# Mutations in a minibinder against a DUF4375 domain-containing protein

The target was a DUF4375 domain-containing protein from Stenotrophomonas.

Target sequence: MKKTRPPTLDLTPISQDEIDHSPLLLEAQRLSDRLAPYANNNTMFDPRLLRHETDDRTLAIFGRVLGGLFFADLKDGSVGLLPISSEAAPQYCNSDLRSFAAFHSAFMAAIRPLLNSSGGLAESTLTELEATFRICDAASMADESSFWPTCLYELSEGFFPLSSEKVELHRSLGIDLGYPW

Starting binder sequence: SAVDTVRQLLQQQRDAVNAGDLKRVEELVKKIEDFIKESAKKGINPYLFKRPINILIVDFIFKNQ

A model of the two together, with the target as the first chain:
Amino acid sequence: MKKTRPPTLDLTPISQDEIDHSPLLLEAQRLSDRLAPYANNNTMFDPRLLRHETDDRTLAIFGRVLGGLFFADLKDGSVGLLPISSEAAPQYCNSDLRSFAAFHSAFMAAIRPLLNSSGGLAESTLTELEATFRICDAASMADESSFWPTCLYELSEGFFPLSSEKVELHRSLGIDLGYPW
Amino acid sequence: SAVDTVRQLLQQQRDAVNAGDLKRVEELVKKIEDFIKESAKKGINPYLFKRPINILIVDFIFKNQ
């Protein structure tokens, strides 16, 4: 018996044949593959390509983080975060997969020095990230409750990155990192 | 805004963690979770703020080992 999804979500694998015939799905697959090395970092991306269908939407799931699943909407290519719970609306991320990939690369580049240093994030680095994000994909930054503004808030307050010791302490205490499993 | 309110409460939680005030930390966690629950009725994703709350709880435990 396979256990491939939360009880409230209908997730099915997308076949390679379908992926090969869709430029959007090919892009999602490449992004998922590119994100695989970060799967055990503080971002916790999962490189799977799964379909989620509702009455009026078809979503390609290409990754996950604490509390949600990243998707590309097959109708318009927009990128969002689908909460594990079905009660909340999806959180907006980016206008397209290319913008999401660029933002992720820039965000990870900003936090890499923090992994090797006792210092905090330079204020100029945060300011440059915010300006770059607004120029490259203004819709991503329009609502402060959207994914990237929330990530930048957490970064500015020192919530990212988590040390491996703190991640292990979360696990040992059963304190949710944002996933139900 | 709901985002601003939660962020102000998170700052209070961080201050309580830094002071070692467990009772205050527990009070603030409940207050923030209640606020997020009410805000979720308006479509705000509750998981947006759950990560910082949990991180600050673990920071308190980590500091007081």

All structures and effects on binding described here were computed rather than measured, and are best taken as plausible estimates.

1. For the R7P variant, predicted affinity fell sharply relative to the template, meaning the best design so far, here the starting binder. Arg7, in the binder's first helix, had formed a salt bridge with target Glu144 and rested against target Tyr153. The variant could not be placed reliably on the target. Proline lacks arginine's charge and reach and also tends to break helices, any of which could have contributed.

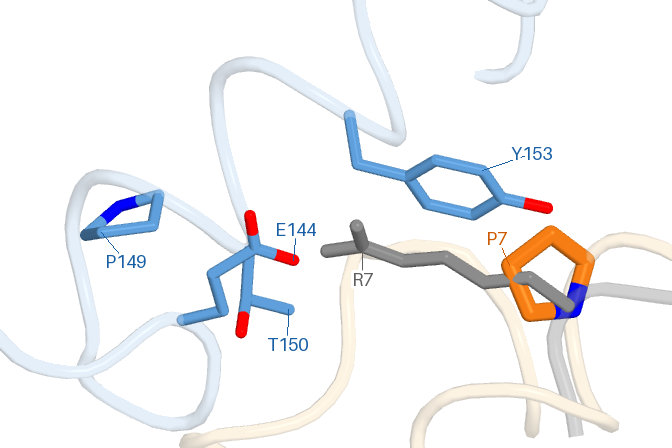
R7P overlaid on the template's pose, with the old side chain in gray, the new one in orange, and target residues including Glu144 and Tyr153 in blue. These views use one predicted model apiece and draw its polar contacts as dashes; the description keeps to bonds found in a majority of the models.

2. Versus the template, the L48H variant was predicted to be a much weaker binder. Leu48, in the binder's third helix, had packed against target Ser145 and Thr150. With histidine there, no dependable binding arrangement emerged. Although both target residues carry hydroxyl groups, the site apparently suited an aliphatic side chain better than a flat, polar ring.

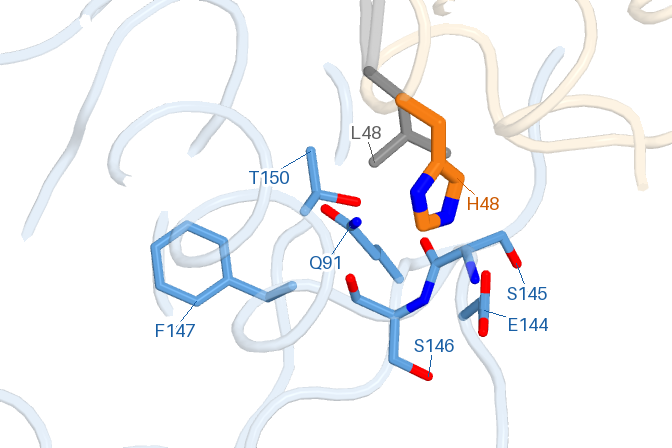
L48H overlaid on the template's pose, with target Gln91, Ser145, Phe147 and Thr150.

3. Modelled binding after D59N deteriorated greatly. Asp59, in the binder's third helix, had made a salt bridge with target Lys166, and the variant's position on the target was uncertain. Asparagine has nearly the shape of aspartate but is neutral, so the result suggested that the negative charge was what mattered opposite this lysine.

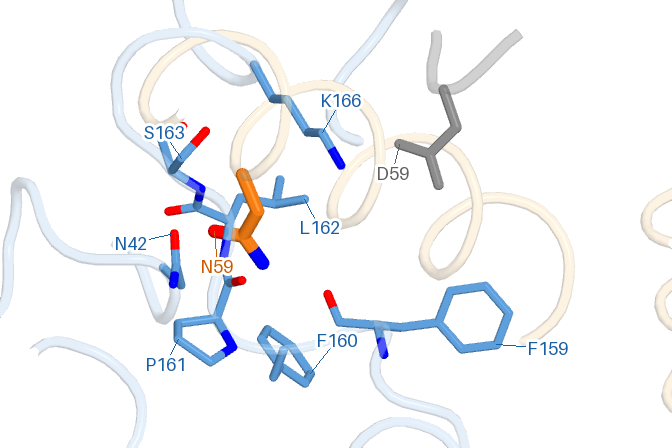
D59N overlaid on the template's pose, with target Phe159, Leu162 and Lys166.

4. The R51K variant lost much of its predicted affinity. Arg51, in the binder's third helix, had paired with the charge of target Glu154 and lain against target Phe160. Lysine preserved the positive charge, yet gave no convincing complex. Charge alone therefore seemed insufficient. Arginine's flat guanidinium group offers a packing surface and a spread of hydrogen bond donors that lysine's amine cannot reproduce.

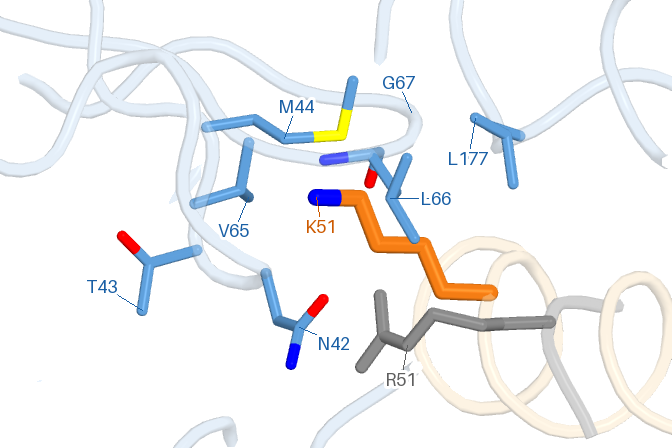
R51K overlaid on the template's pose, with target Val65, Leu66, Gly67 and Leu177.

5. For the V58L variant, computed affinity fell far below that of the template. Val58, in the binder's third helix, had nestled among target Leu169, His170 and Ile175. Leucine is also hydrophobic, but it is longer and branches farther from the backbone. It may have overfilled this space, although the variant's placement was too uncertain to show a clash.

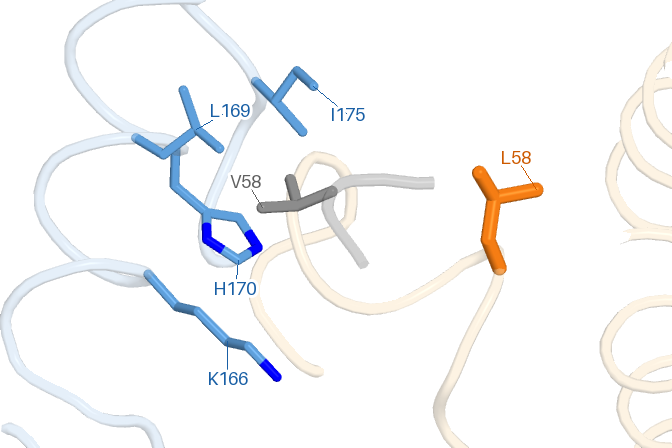
V58L overlaid on the template's pose, with target Lys166, Leu169, His170 and Ile175.

6. Compared with the template, the R7H variant was expected to bind far more weakly. It removed the first-helix arginine that had engaged target Glu144 and Tyr153, and no trustworthy contacts could be assigned to the histidine. Histidine fits a helix more readily than proline, but is short and mostly uncharged at neutral pH. Together, the two variants pointed to a need for arginine's length, its charge or both.

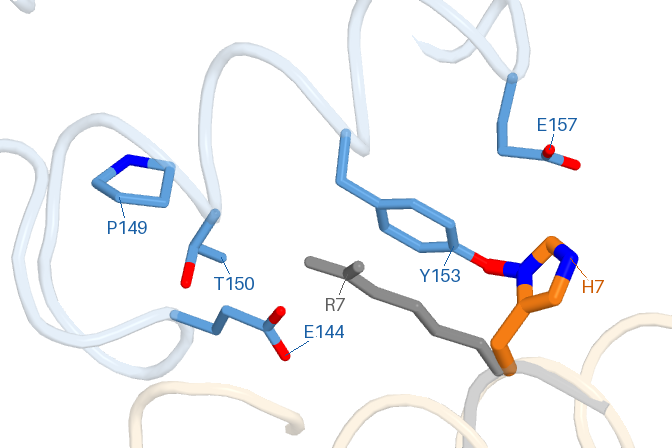
R7H with target Glu144, Thr150, Tyr153 and Glu157.

7. After G43L, predicted binding deteriorated severely. Gly43, in the binder loop leading to the third helix, had only grazed target Ala89, and the variant had no well-defined position on the target. So slight a contact did not explain the loss. Glycine can adopt backbone angles that are unfavorable for leucine, and the loop may have depended on that freedom.

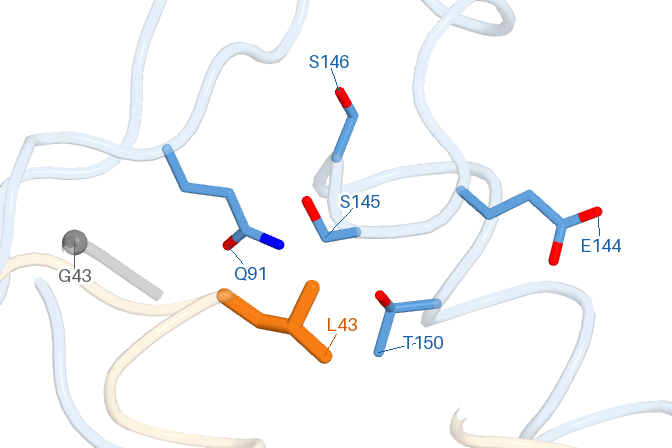
G43L overlaid on the template's pose, with target Gln91, Glu144 and Ser145.

8. The V58Y variant lost a great deal of modelled affinity. A large aromatic side chain replaced the third-helix valine that had fitted against target Leu169, His170 and Ile175, and the resulting complex was unreliable. As with leucine, the likely difficulty was size, since both replacements needed more room than valine.

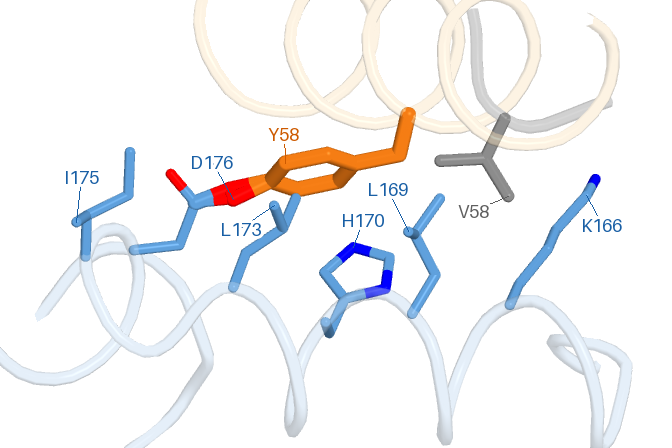
V58Y with target Leu169, His170, Leu173 and Ile175.

9. For the I57V variant, predicted affinity dropped steeply relative to the template. Ile57, in the binder's third helix, had made only marginal contact with target Ile175. Valine is smaller by just one methylene group, yet the variant could not be positioned with any certainty. The contacts offered no explanation for so large an effect. The starting binder remained the template.

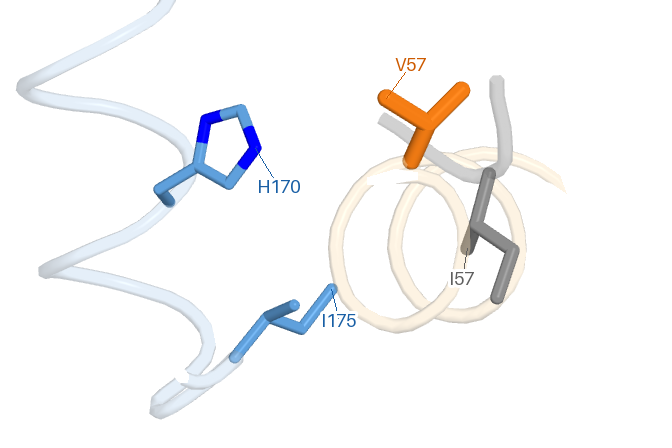
I57V overlaid on the template's pose, with target His170 and Ile175.

10. Versus the template, the F62I variant was predicted to be the stronger binder. Phe62, near the end of the binder's third helix, had leaned on target Lys166 and Leu169, and Ile62 kept the same partners. Far from the mutation, binder Ser1 gained a hydrogen bond to target Glu144. The smaller aliphatic side chain may have fitted better against the leucine and the hydrocarbon stem of the lysine, though the unchanged partners left the cause unclear. F62I was carried forward.

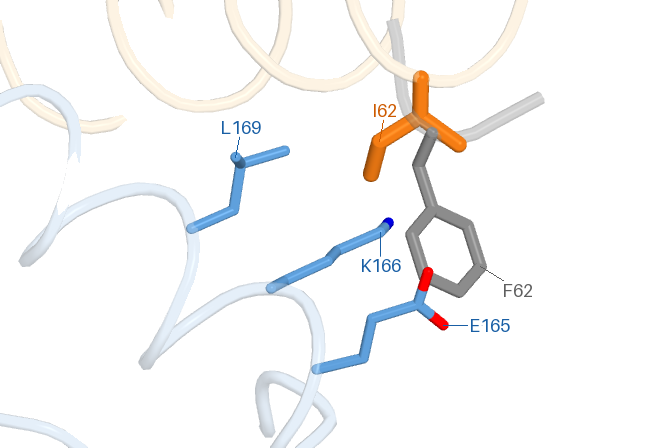
F62I with target Glu165, Lys166 and Leu169.

11. Computed binding after P46L improved greatly. Pro46, in the binder loop before the third helix, had packed against target Ala88, whereas Leu46 merely brushed target Ser145. The gains appeared nearby: binder Asn45 formed a hydrogen bond to the backbone of target Ala89, and binder Leu48 reached target Gln91. Binder Asp4 also no longer lay close to the like charge of target Glu144. Meanwhile, binder Ser1 lost its hydrogen bond to that glutamate, and binder Tyr47 lost contact with target Gly67. Removing proline's backbone constraint probably let the binder settle differently, with leucine's own contact contributing little. P46L joined F62I in the template.

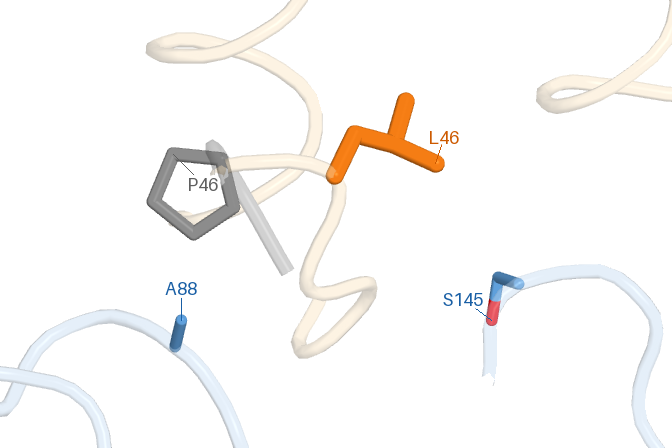
P46L with target Ala88 and Ser145.

12. The R51L variant lost predicted affinity. In the new template, Arg51 of the third helix had packed against target Glu154 and Phe160, formed a salt bridge with that glutamate, and hydrogen bonded to the backbone of target Phe159. Leu51 only skimmed target Leu66, Glu154 and Leu177. The salt bridges from binder Arg7 to target Glu144 and from binder Arg14 to target Glu157 also disappeared, and binder Asp4 again approached target Glu144. As with lysine, the loss suggested that the guanidinium group helped to seat the binder. Arg51 was retained.

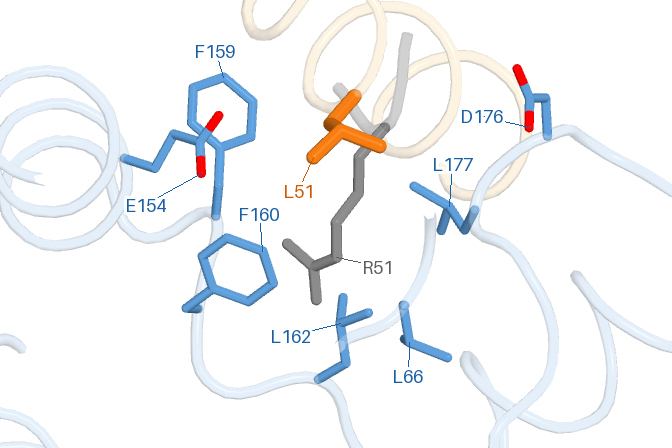
R51L with target Leu66, Glu154, Phe159, Phe160 and Leu177.

13. For the K37E variant, expected affinity stayed about level with the template. Position 37 lay in the binder's second helix, where neither lysine nor glutamate made a lasting contact with the target. Even a charge reversal was tolerated, presumably because it lay outside the interface. The mutation was not carried forward.

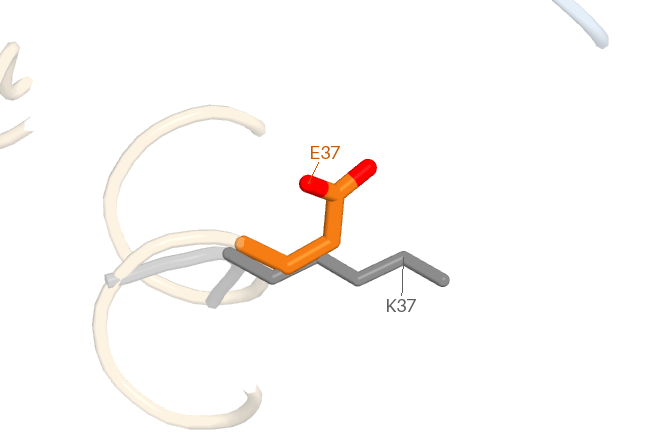
K37E, with no target residue near enough to be drawn.

14. Against the template, the V58T variant was predicted to be about as good a binder. Val58 in the third helix had packed against target Leu169 and His170. Thr58 did the same and added a hydrogen bond to the histidine. Threonine shares valine's size and beta branching, which supported the idea that leucine and tyrosine had been too bulky, though they were tried on an earlier template. The new bond may only have repaid the cost of taking a hydroxyl group out of water. The template kept Val58.

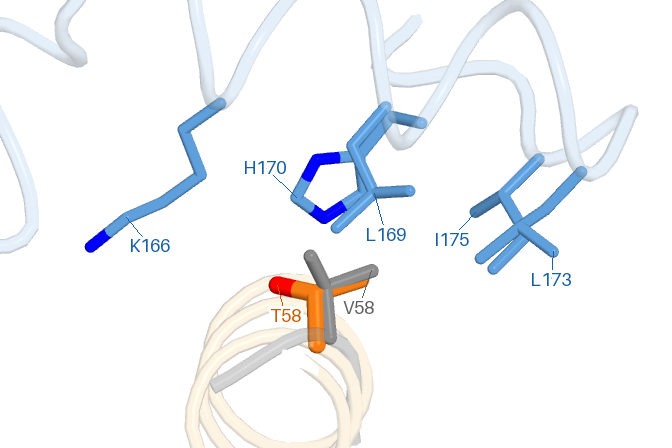
V58T with target Leu169, His170 and Ile175.

15. Modelled binding after L10E deteriorated. Leu10, in the binder's first helix, had rested on target Tyr153, and Glu10 hydrogen bonded to that tyrosine instead. Binder Ile62 picked up contact with target Lys166, which had lapsed in the template, but binder Arg51 lost its hydrogen bond to the backbone of target Phe159, and binder Asp4 drew near target Glu144. Trading nonpolar packing for a negative charge was probably unfavorable beside this acidic part of the target. Leu10 stayed.

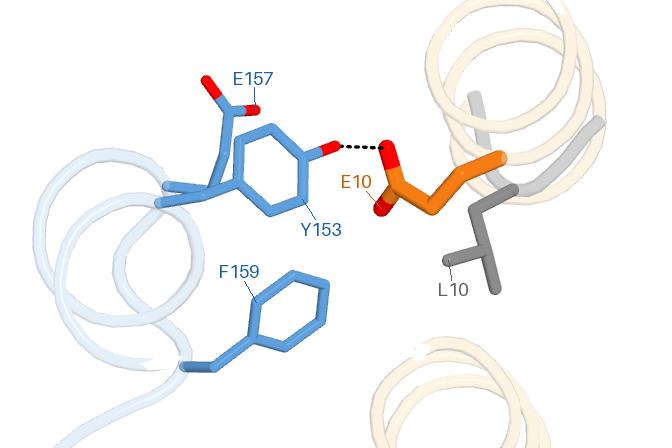
L10E with target Tyr153, Glu157 and Phe159.

16. The P52M variant roughly kept its predicted affinity. Pro52, in the binder's third helix, had contacted target Glu154 and Phe159, and the longer methionine reached target Tyr153 as well. Binder Val58, Ile61 and Ile62 gained packing against target Lys166, Leu169 and Glu165, respectively. However, binder Leu10 lost contact with target Tyr153, and binder Arg51 and Asn54 lost their hydrogen bonds to the target backbone at Phe159 and Asp176. The gains and losses appeared to cancel, and the template was unchanged.

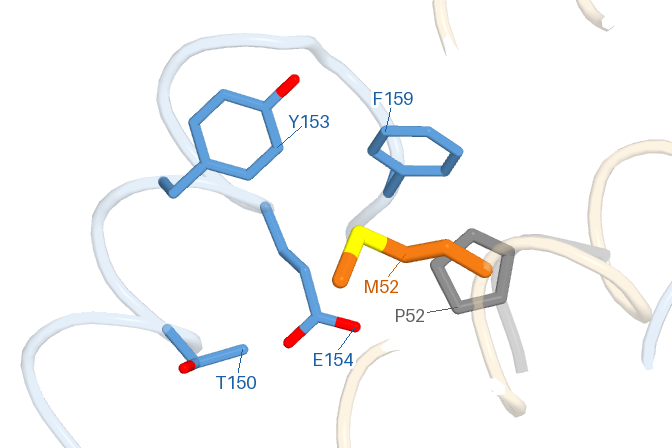
P52M with target Thr150, Tyr153, Glu154 and Phe159.

The best design overall carried F62I and P46L. It was predicted to bind far better than the starting binder, and its interface was modelled with confidence.

Final binder sequence: SAVDTVRQLLQQQRDAVNAGDLKRVEELVKKIEDFIKESAKKGINLYLFKRPINILIVDFIIKNQ

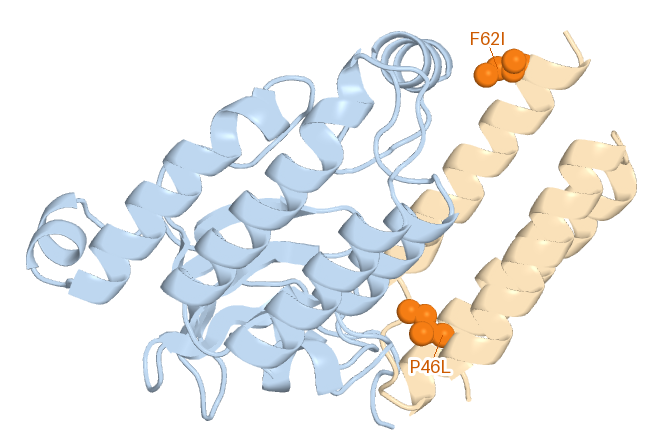
The whole final complex, with the target in pale blue, the binder in pale orange, and the side chains introduced by P46L and F62I as orange spheres.

Overall, the predictions favored a binder that met the target's charges with opposite ones: Arg7 facing target Glu144, Arg51 facing target Glu154, and Asp59 facing target Lys166. Every replacement tried at these positions fared worse. Nonpolar packing accompanied these pairs, with binder Leu10 on target Tyr153 and binder Leu48 against target Gln91, Phe147 and Thr150. Binder Arg14, Ile55 and Leu56 gathered around target Phe159, and binder Asn45 and Asn54 hydrogen bonded to the target backbone, although none of these was tested by mutation.

The predictions also favored a small, beta-branched side chain at binder position 58, isoleucine over phenylalanine at 62, and leucine over proline at 46, while position 52 accepted either proline or methionine. They argued for keeping binder Gly43 and Ile57 despite their slight contacts. The changes to avoid in the binder were extra bulk at 58, an acid at 10, a polar ring at 48, and the loss of Arg7, Arg51 or Asp59, even through substitutions as mild as R51K and D59N.